Researcher: The target is a polyketide cyclase from Desulfobulbales.

Its sequence: MVRFERDKIVIGMIIHCAAEDAWRLLIDTQQWPHWGPSVFEVACEHRYIGPGSKGRVKTLLGFWVPFSVTEFRDQQFWGWRIGRFPATGHRISVEDETTCVVAFDMPWWAIPYLVVCRIALGRIRRLLASGGQHL

The starting minibinder: DDDEFEEDEDDEELYELYIEIIEKLIGKMSKEQARAYLKAARILIGPLIRLLKENGDDDPGLLRLVEREYEEFLRLYEEVSKQ

Folding the sequences together gives this model.
């Protein structure tokens, strides 16, 4: 599901899990390489990000770049900067107790990155579906 | 088998919308801007294709979608360059 919001592009997916579980996955730096196809490794002092968290990620291009969390609204949204550039926003919308929408937002000029986000959403859905350990 | 066809169908709709948006966007740019934009997009997508092939844990339909995207950016780059 893709839409425009003013000067942003938003891509999202319905995930059949509690919103809190999706949120925990998104803020868990140890999980980023498992769902973020452009994030290969993470070096961050704290496992779970919060307001103002900083660290480094090893990118799709094979080198380390610093990141900083620039916006953090607990259980709802976080955004970050990679090097000097604003990067993706990460959104959670509650649908009900067992269903949420996970979405990424990005600037309008980042349309080629939608494929990366589509891959990430597919991985997130599979991780949260298999979070029951019985799959 | 269980999710492959459904994901492929959704991905085809995303791809068609995505390409339509790209074409409209570059149509608003100068020739030089469009060429630079399409080149930058290929630089992003090319390494992604390589990594998806090496990783092998994603849906083959998604890999095909990304490969088509790369080919389309190349085609658009050449078309813009001819104008």
């Amino acid at each position: 599901m893709v839409r425009f919001e003013r000067d942003k592009i938003v891509i999202g997916m319905i995930i059949h899990c509690a919103a809190e579980d999706a949120w925990r996955l998104l803020i868990d730096t140890q999980q980023w390489p498992h769902w973020g196809p452009s994030v290969f490794e993470v070096a961050c002092e704290h496992r779970y990000i919060g307001p103002g968290s900083k660290g480094r990620v090893k990118t799709l291009l094979g080198f380390w770049v610093p990141f900083s969390v620039t916006e953090f609204r607990d259980q709802q949204f976080w955004g970050w900067r990679i090097g000097r550039f604003p990067a993706t926003g990460h959104r959670i919308s509650v649908e009900d107790e067992t269903t949420c929408v996970v979405a990424f937002d990005m600037p309008w000029w980042a349309i080629p990155y939608l494929v990366v986000c589509r891959i990430a959403l597919g991985r997130i859905r599979r991780l949260l579906a298999s979070g029951g350990q019985h799959l | 088998d269980d999710d492959e066809f459904e994901e492929d169908e959704d991905d085809e709709e995303l791809y068609e919308l995505y390409i339509e948006i790209i074409e409209k966007l570059i149509g608003k740019m100068s020739k030089e801007q469009a060429r630079a934009y399409l080149k930058a997009a290929r630089i992003l997508i090319g390494p992604l294709i390589r990594l998806l092939k090496e990783n092998g844990d994603d849906d083959p339909g998604l890999l095909r979608l990304v490969e088509r995207e790369y080919e389309e950016f190349l085609r658009l780059y050449e078309e813009v360059s001819k104008q």

Modeller: All structures and binding outcomes here are computational estimates, and none has been measured.

Researcher: What does the binder mutation L62I do?

Modeller: It is predicted to boost binding greatly and becomes the template, the design that further mutations build on. In helix 3, isoleucine rests against target R118 and I119 just as leucine does, while binder L51 loses target L60. The branched shape may fit better, but the contacts don't explain so large a gain.

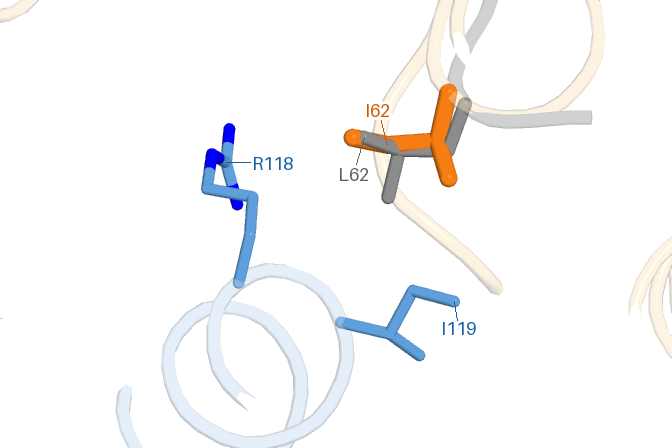
L62I beside target R118 and I119, with the old side chain gray, the new one orange and target residues blue. Each close-up shows one of several predicted models, with close polar atoms joined by dashes; the text goes by what most predictions agree on, which may be fewer bonds.

Researcher: And D11N, in helix 1?

Modeller: That is expected to reduce affinity. The aspartate's salt bridge with target R118 becomes a hydrogen bond. Asparagine is similar in size but neutral, which suggests that the negative charge matters beside this arginine.

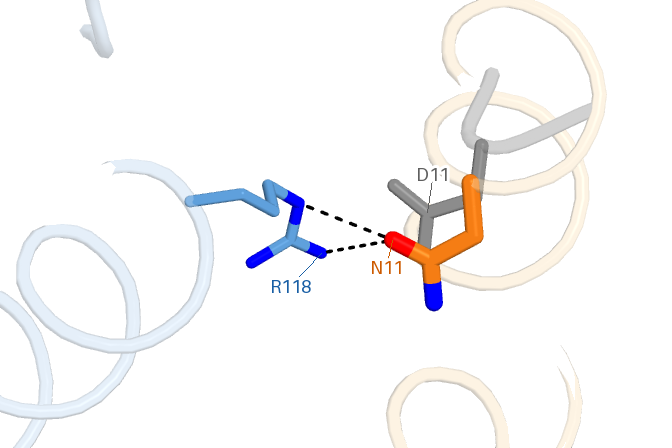
D11N with target R118.

Researcher: What about D58Y, in the loop before helix 3?

Modeller: It is a far poorer predicted binder. The mutation removes the aspartate that forms a salt bridge with target R123. The resulting pose is too uncertain to say what tyrosine does instead.

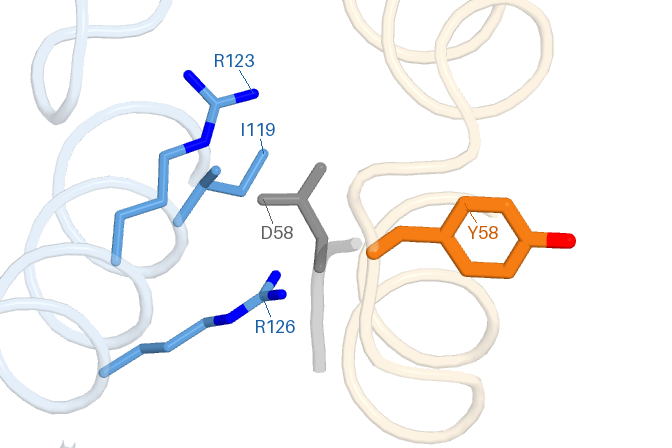
D58Y with target I119, R123 and R126.

Researcher: And D58N at the same position?

Modeller: It also scores far below the template. The bridge to target R123 disappears, and asparagine finds no lasting contact. Since a bulky replacement and a similarly sized one both fare badly, the lost charge is the likely cause.

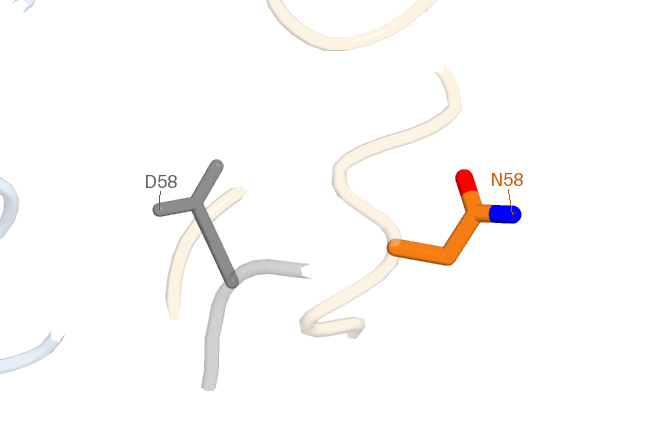
D58N, with the old binder laid onto the new pose and no target residue near enough to draw.

Researcher: How does F5W fare in helix 1?

Modeller: Predicted binding is essentially unchanged, so F5 stays. Neither ring holds a consistent contact with the target, so the extra aromatic surface seems to go unused.

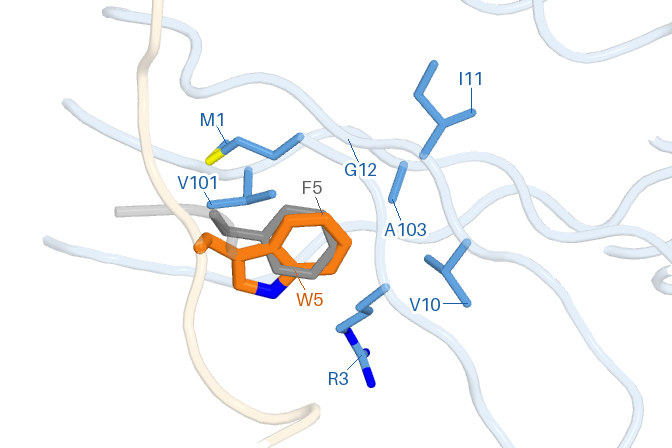
F5W with target residues including M1, R3, V10 and I11.

Researcher: What about E4L next door?

Modeller: It scores about level with the template and isn't kept. Neither glutamate nor leucine engages the target steadily, which may be why trading charge for hydrophobicity matters little here.

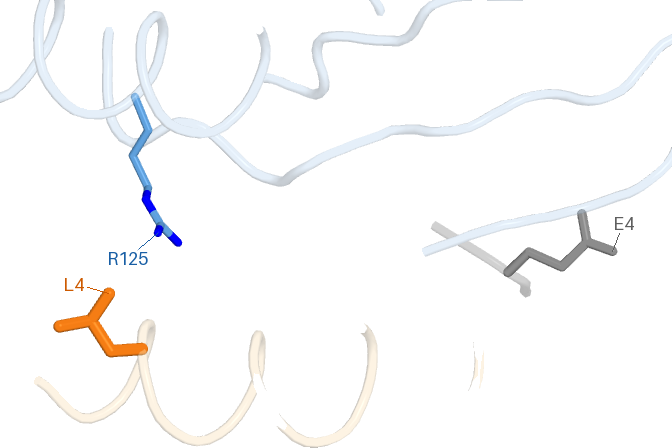
E4L with target R125, the old binder laid onto the new pose.

Researcher: Back in the loop, what does D57W do?

Modeller: It is expected to hurt. D57 makes a backbone hydrogen bond to target R126, whereas tryptophan lies against target H34, W35, G36, P37, I119 and R123. The binder shifts, bringing its D2, F5 and D8 to target R126, I119 and R125 respectively, while its Y18, I22 and Y37 all lose target P112. The new contacts apparently don't repay the loss of that packing.

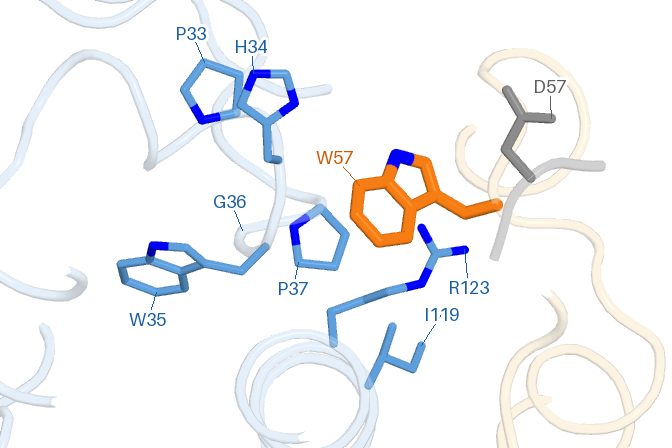
D57W with target P33 through P37, I119 and R123, the old binder laid onto the new pose.

Researcher: The next step is L51Q, in helix 2. What happens?

Modeller: It is expected to enhance affinity and joins L62I in the template. Leucine touches target P37 and F40. Glutamine gives up F40 but stays against P37, adding hydrogen bonds to that proline's backbone and to target R123. An amide probably suits this spot because it can satisfy polar groups that leucine cannot.

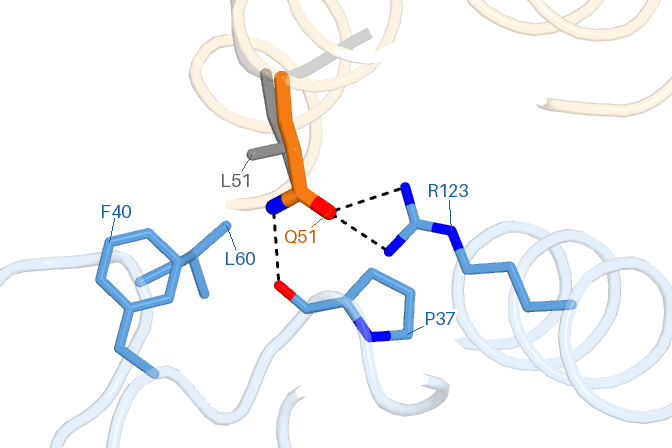
L51Q with target P37, F40, L60 and R123.

Researcher: And V66G, in helix 3?

Modeller: That is predicted to diminish binding. Valine sits against target V115, which glycine only grazes. Binder I45 and F73 gain target P112, and binder D58 gains target I119. However, binder Y18 loses its hydrogen bond to the P112 backbone, and binder L44 and I43 lose target P112 and L61 respectively. Glycine may cost both local packing and helix stability.

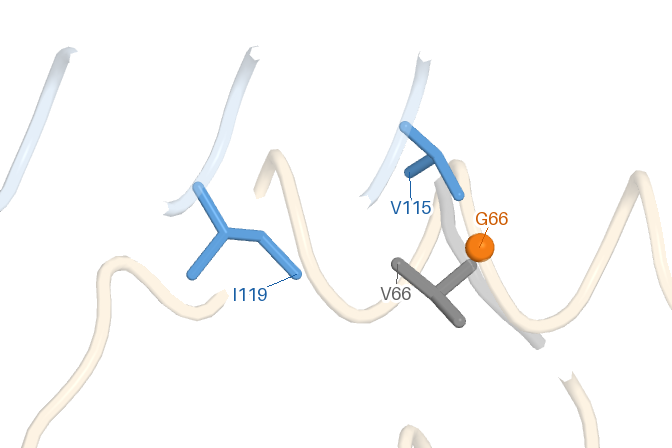
V66G with target V115 and I119.

Researcher: What comes of N55W, in helix 2?

Modeller: It scores far below the template. Asparagine only brushes target R123, while tryptophan presses against both R123 and target P37. Binder Q51 loses its hydrogen bonds to those same residues, and binder L17 loses target F4. The large ring probably displaces polar interactions worth more than its own packing.

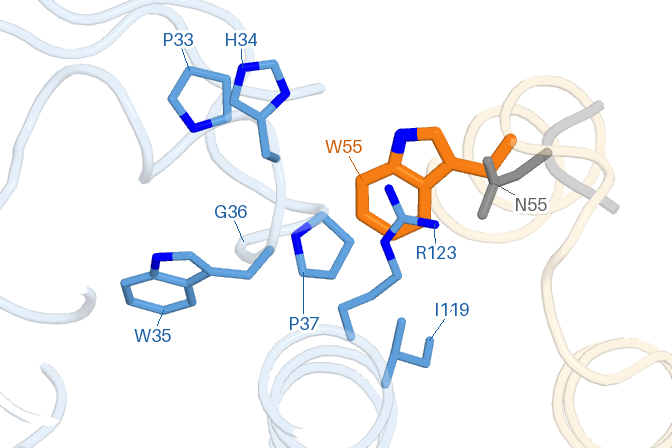
N55W with target P33 through P37, I119 and R123.

Researcher: How about L17I, in helix 1?

Modeller: Expected affinity hardly moves, and the template stands. Leucine reaches target V2 and F4, and isoleucine only F4, so the V2 contact looks dispensable.

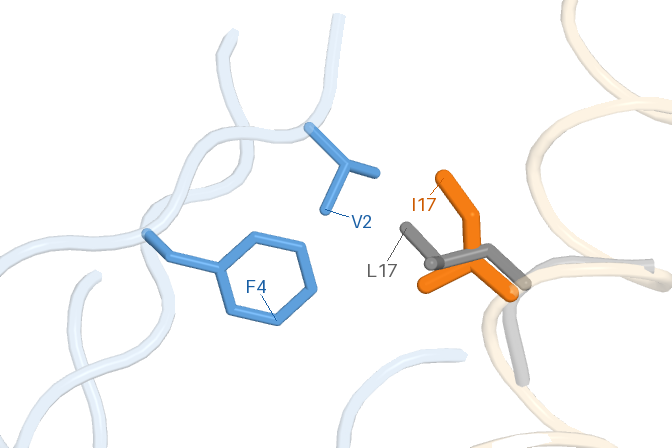
L17I with target V2 and F4.

Researcher: And Y18T beside it?

Modeller: This is a better predicted binder and becomes the template. Tyrosine contacts target I111, P112 and L114 and hydrogen-bonds to the P112 backbone. Threonine keeps only I111, but binder E7 gains a salt bridge with target R118, and binder L65 meets target V115. The smaller side chain may let the helices settle more favorably against the target.

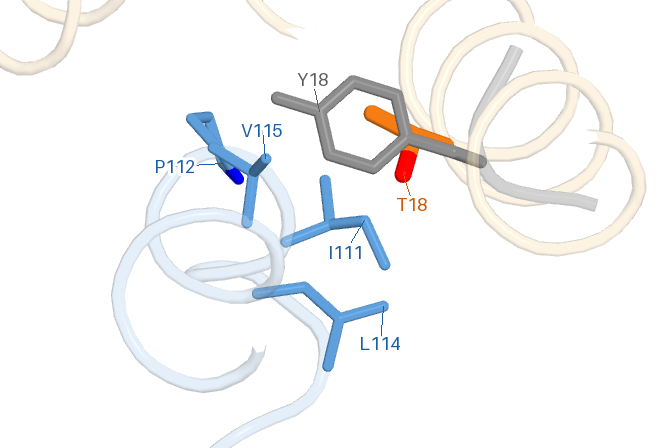
Y18T with target I111, P112, L114 and V115.

Researcher: What does L17A do on that template?

Modeller: It is predicted to leave binding about the same, so L17 stays. Leucine's contacts with target V2 and F4 shrink to a faint touch on F4. Binder L14 picks up V2, which may compensate.

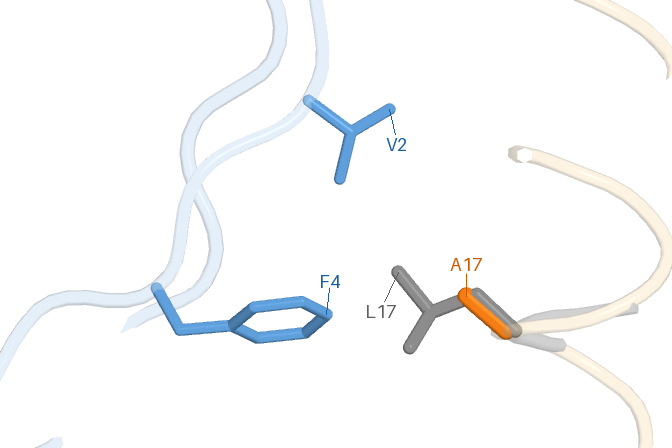
L17A with target V2 and F4.

Researcher: And L25N, farther along helix 1?

Modeller: It scores much like the template and isn't adopted. Asparagine leans on target W108 as leucine does, and binder L14 gains target I11. This position doesn't seem to require a hydrophobic side chain.

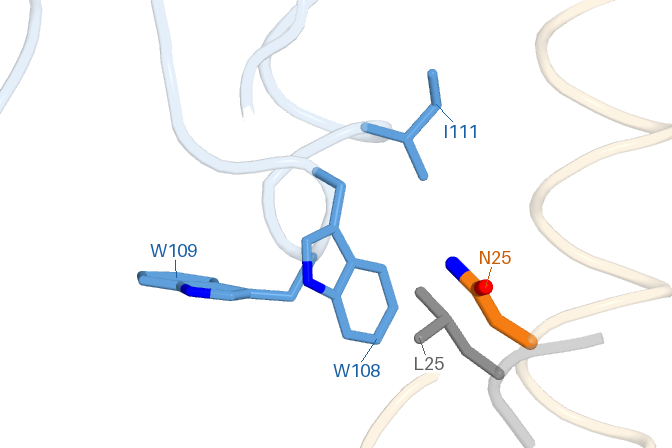
L25N with target W108, W109 and I111.

Researcher: What about E69Q, in helix 3?

Modeller: It is expected neither to help nor to hurt, so E69 remains. Both side chains lie against target V115, and binder L25 gains target W109. The contact with valine probably uses the carbon stem they share, making the charge unimportant.

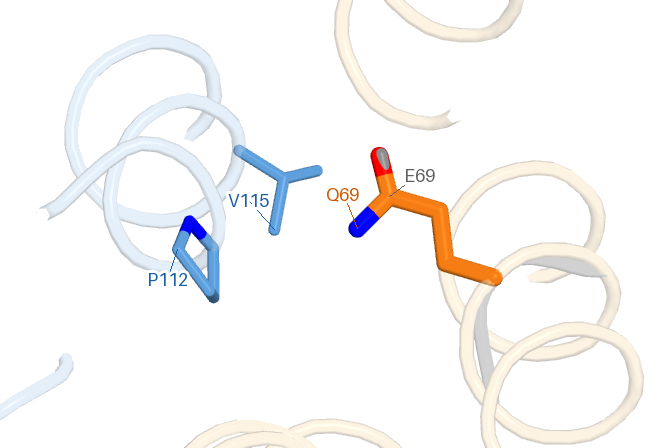
E69Q with target P112 and V115.

Researcher: And E69V?

Modeller: Again, predicted affinity holds steady and the template is unchanged. Valine keeps the contact with target V115. Binder L14, L44 and I45 gain target I11, V116 and V115 respectively, while binder L65 loses V115. A more hydrophobic residue here brings no evident net benefit.

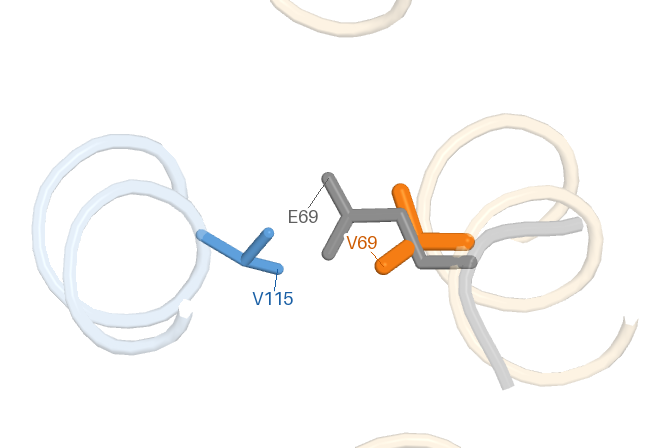
E69V with target V115.

Researcher: How does L14N fare in helix 1?

Modeller: It is predicted to diminish binding sharply. Leucine nestles against target L114 and R118. Asparagine instead touches target M1, hydrogen-bonds to the backbone of target M1 and V2, and bonds to R118 through its own backbone. The binder moves: its T18 gains a hydrogen bond to R118, and its Y37 and I45 gain packing with target W109 and P112 respectively. But binder E7 and D11 lose their salt bridges to R118, and binder L17 loses target F4. Leucine probably holds the helix where those bridges can form.

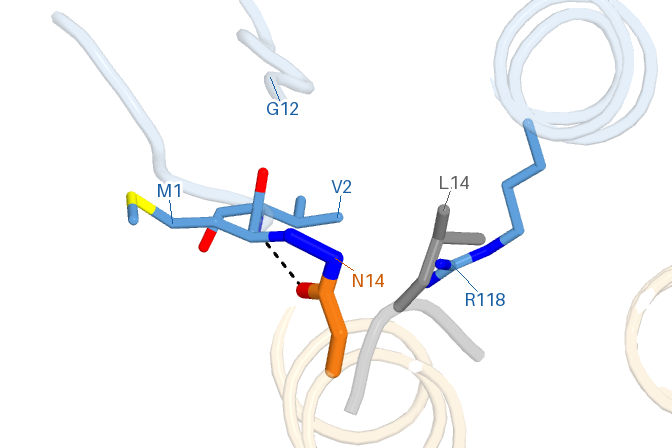
L14N with target M1, V2, G12 and R118, the old binder laid onto the new pose.

Researcher: Which design comes out best overall?

Modeller: L62I+L51Q+Y18T, a far better predicted binder than the start, with a confidently modelled interface.

Its sequence: DDDEFEEDEDDEELYELTIEIIEKLIGKMSKEQARAYLKAARILIGPLIRQLKENGDDDPGILRLVEREYEEFLRLYEEVSKQ

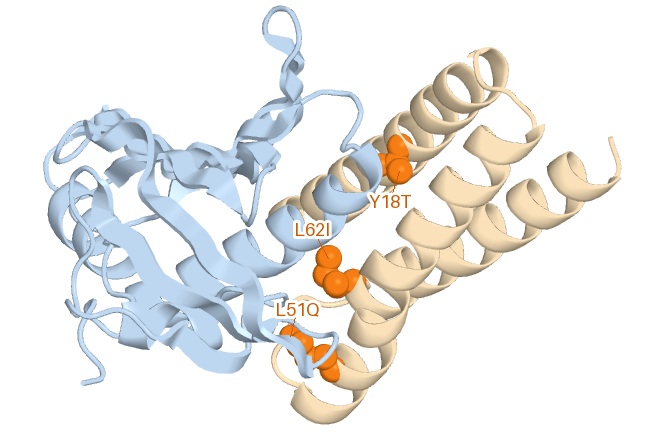
The whole final complex, with the target pale blue, the binder pale orange and side chains that differ from the start as orange spheres.

Researcher: So what does this target want from a binder?

Modeller: The predictions favor hydrophobic packing along the target's I111 to I119 stretch, with acidic side chains facing its arginines. On the binder, that means leucine at 14, isoleucine at 62 and aspartates at 11 and 58, paired with target R118 and R123 respectively. They also favor glutamine at 51 for hydrogen bonding and the smaller threonine over tyrosine at 18. Binder E7 and D59 add salt bridges, and I21, I22, Y37, L44 and L48 add packing, though no mutation tests them directly.

Binder positions 4, 5, 17, 25 and 69 tolerate the replacements tried. The predictions argue against neutralizing 11 or 58, putting polar asparagine at 14 or glycine at 66, and placing tryptophan at 55 or 57, where new contacts come at the expense of existing ones.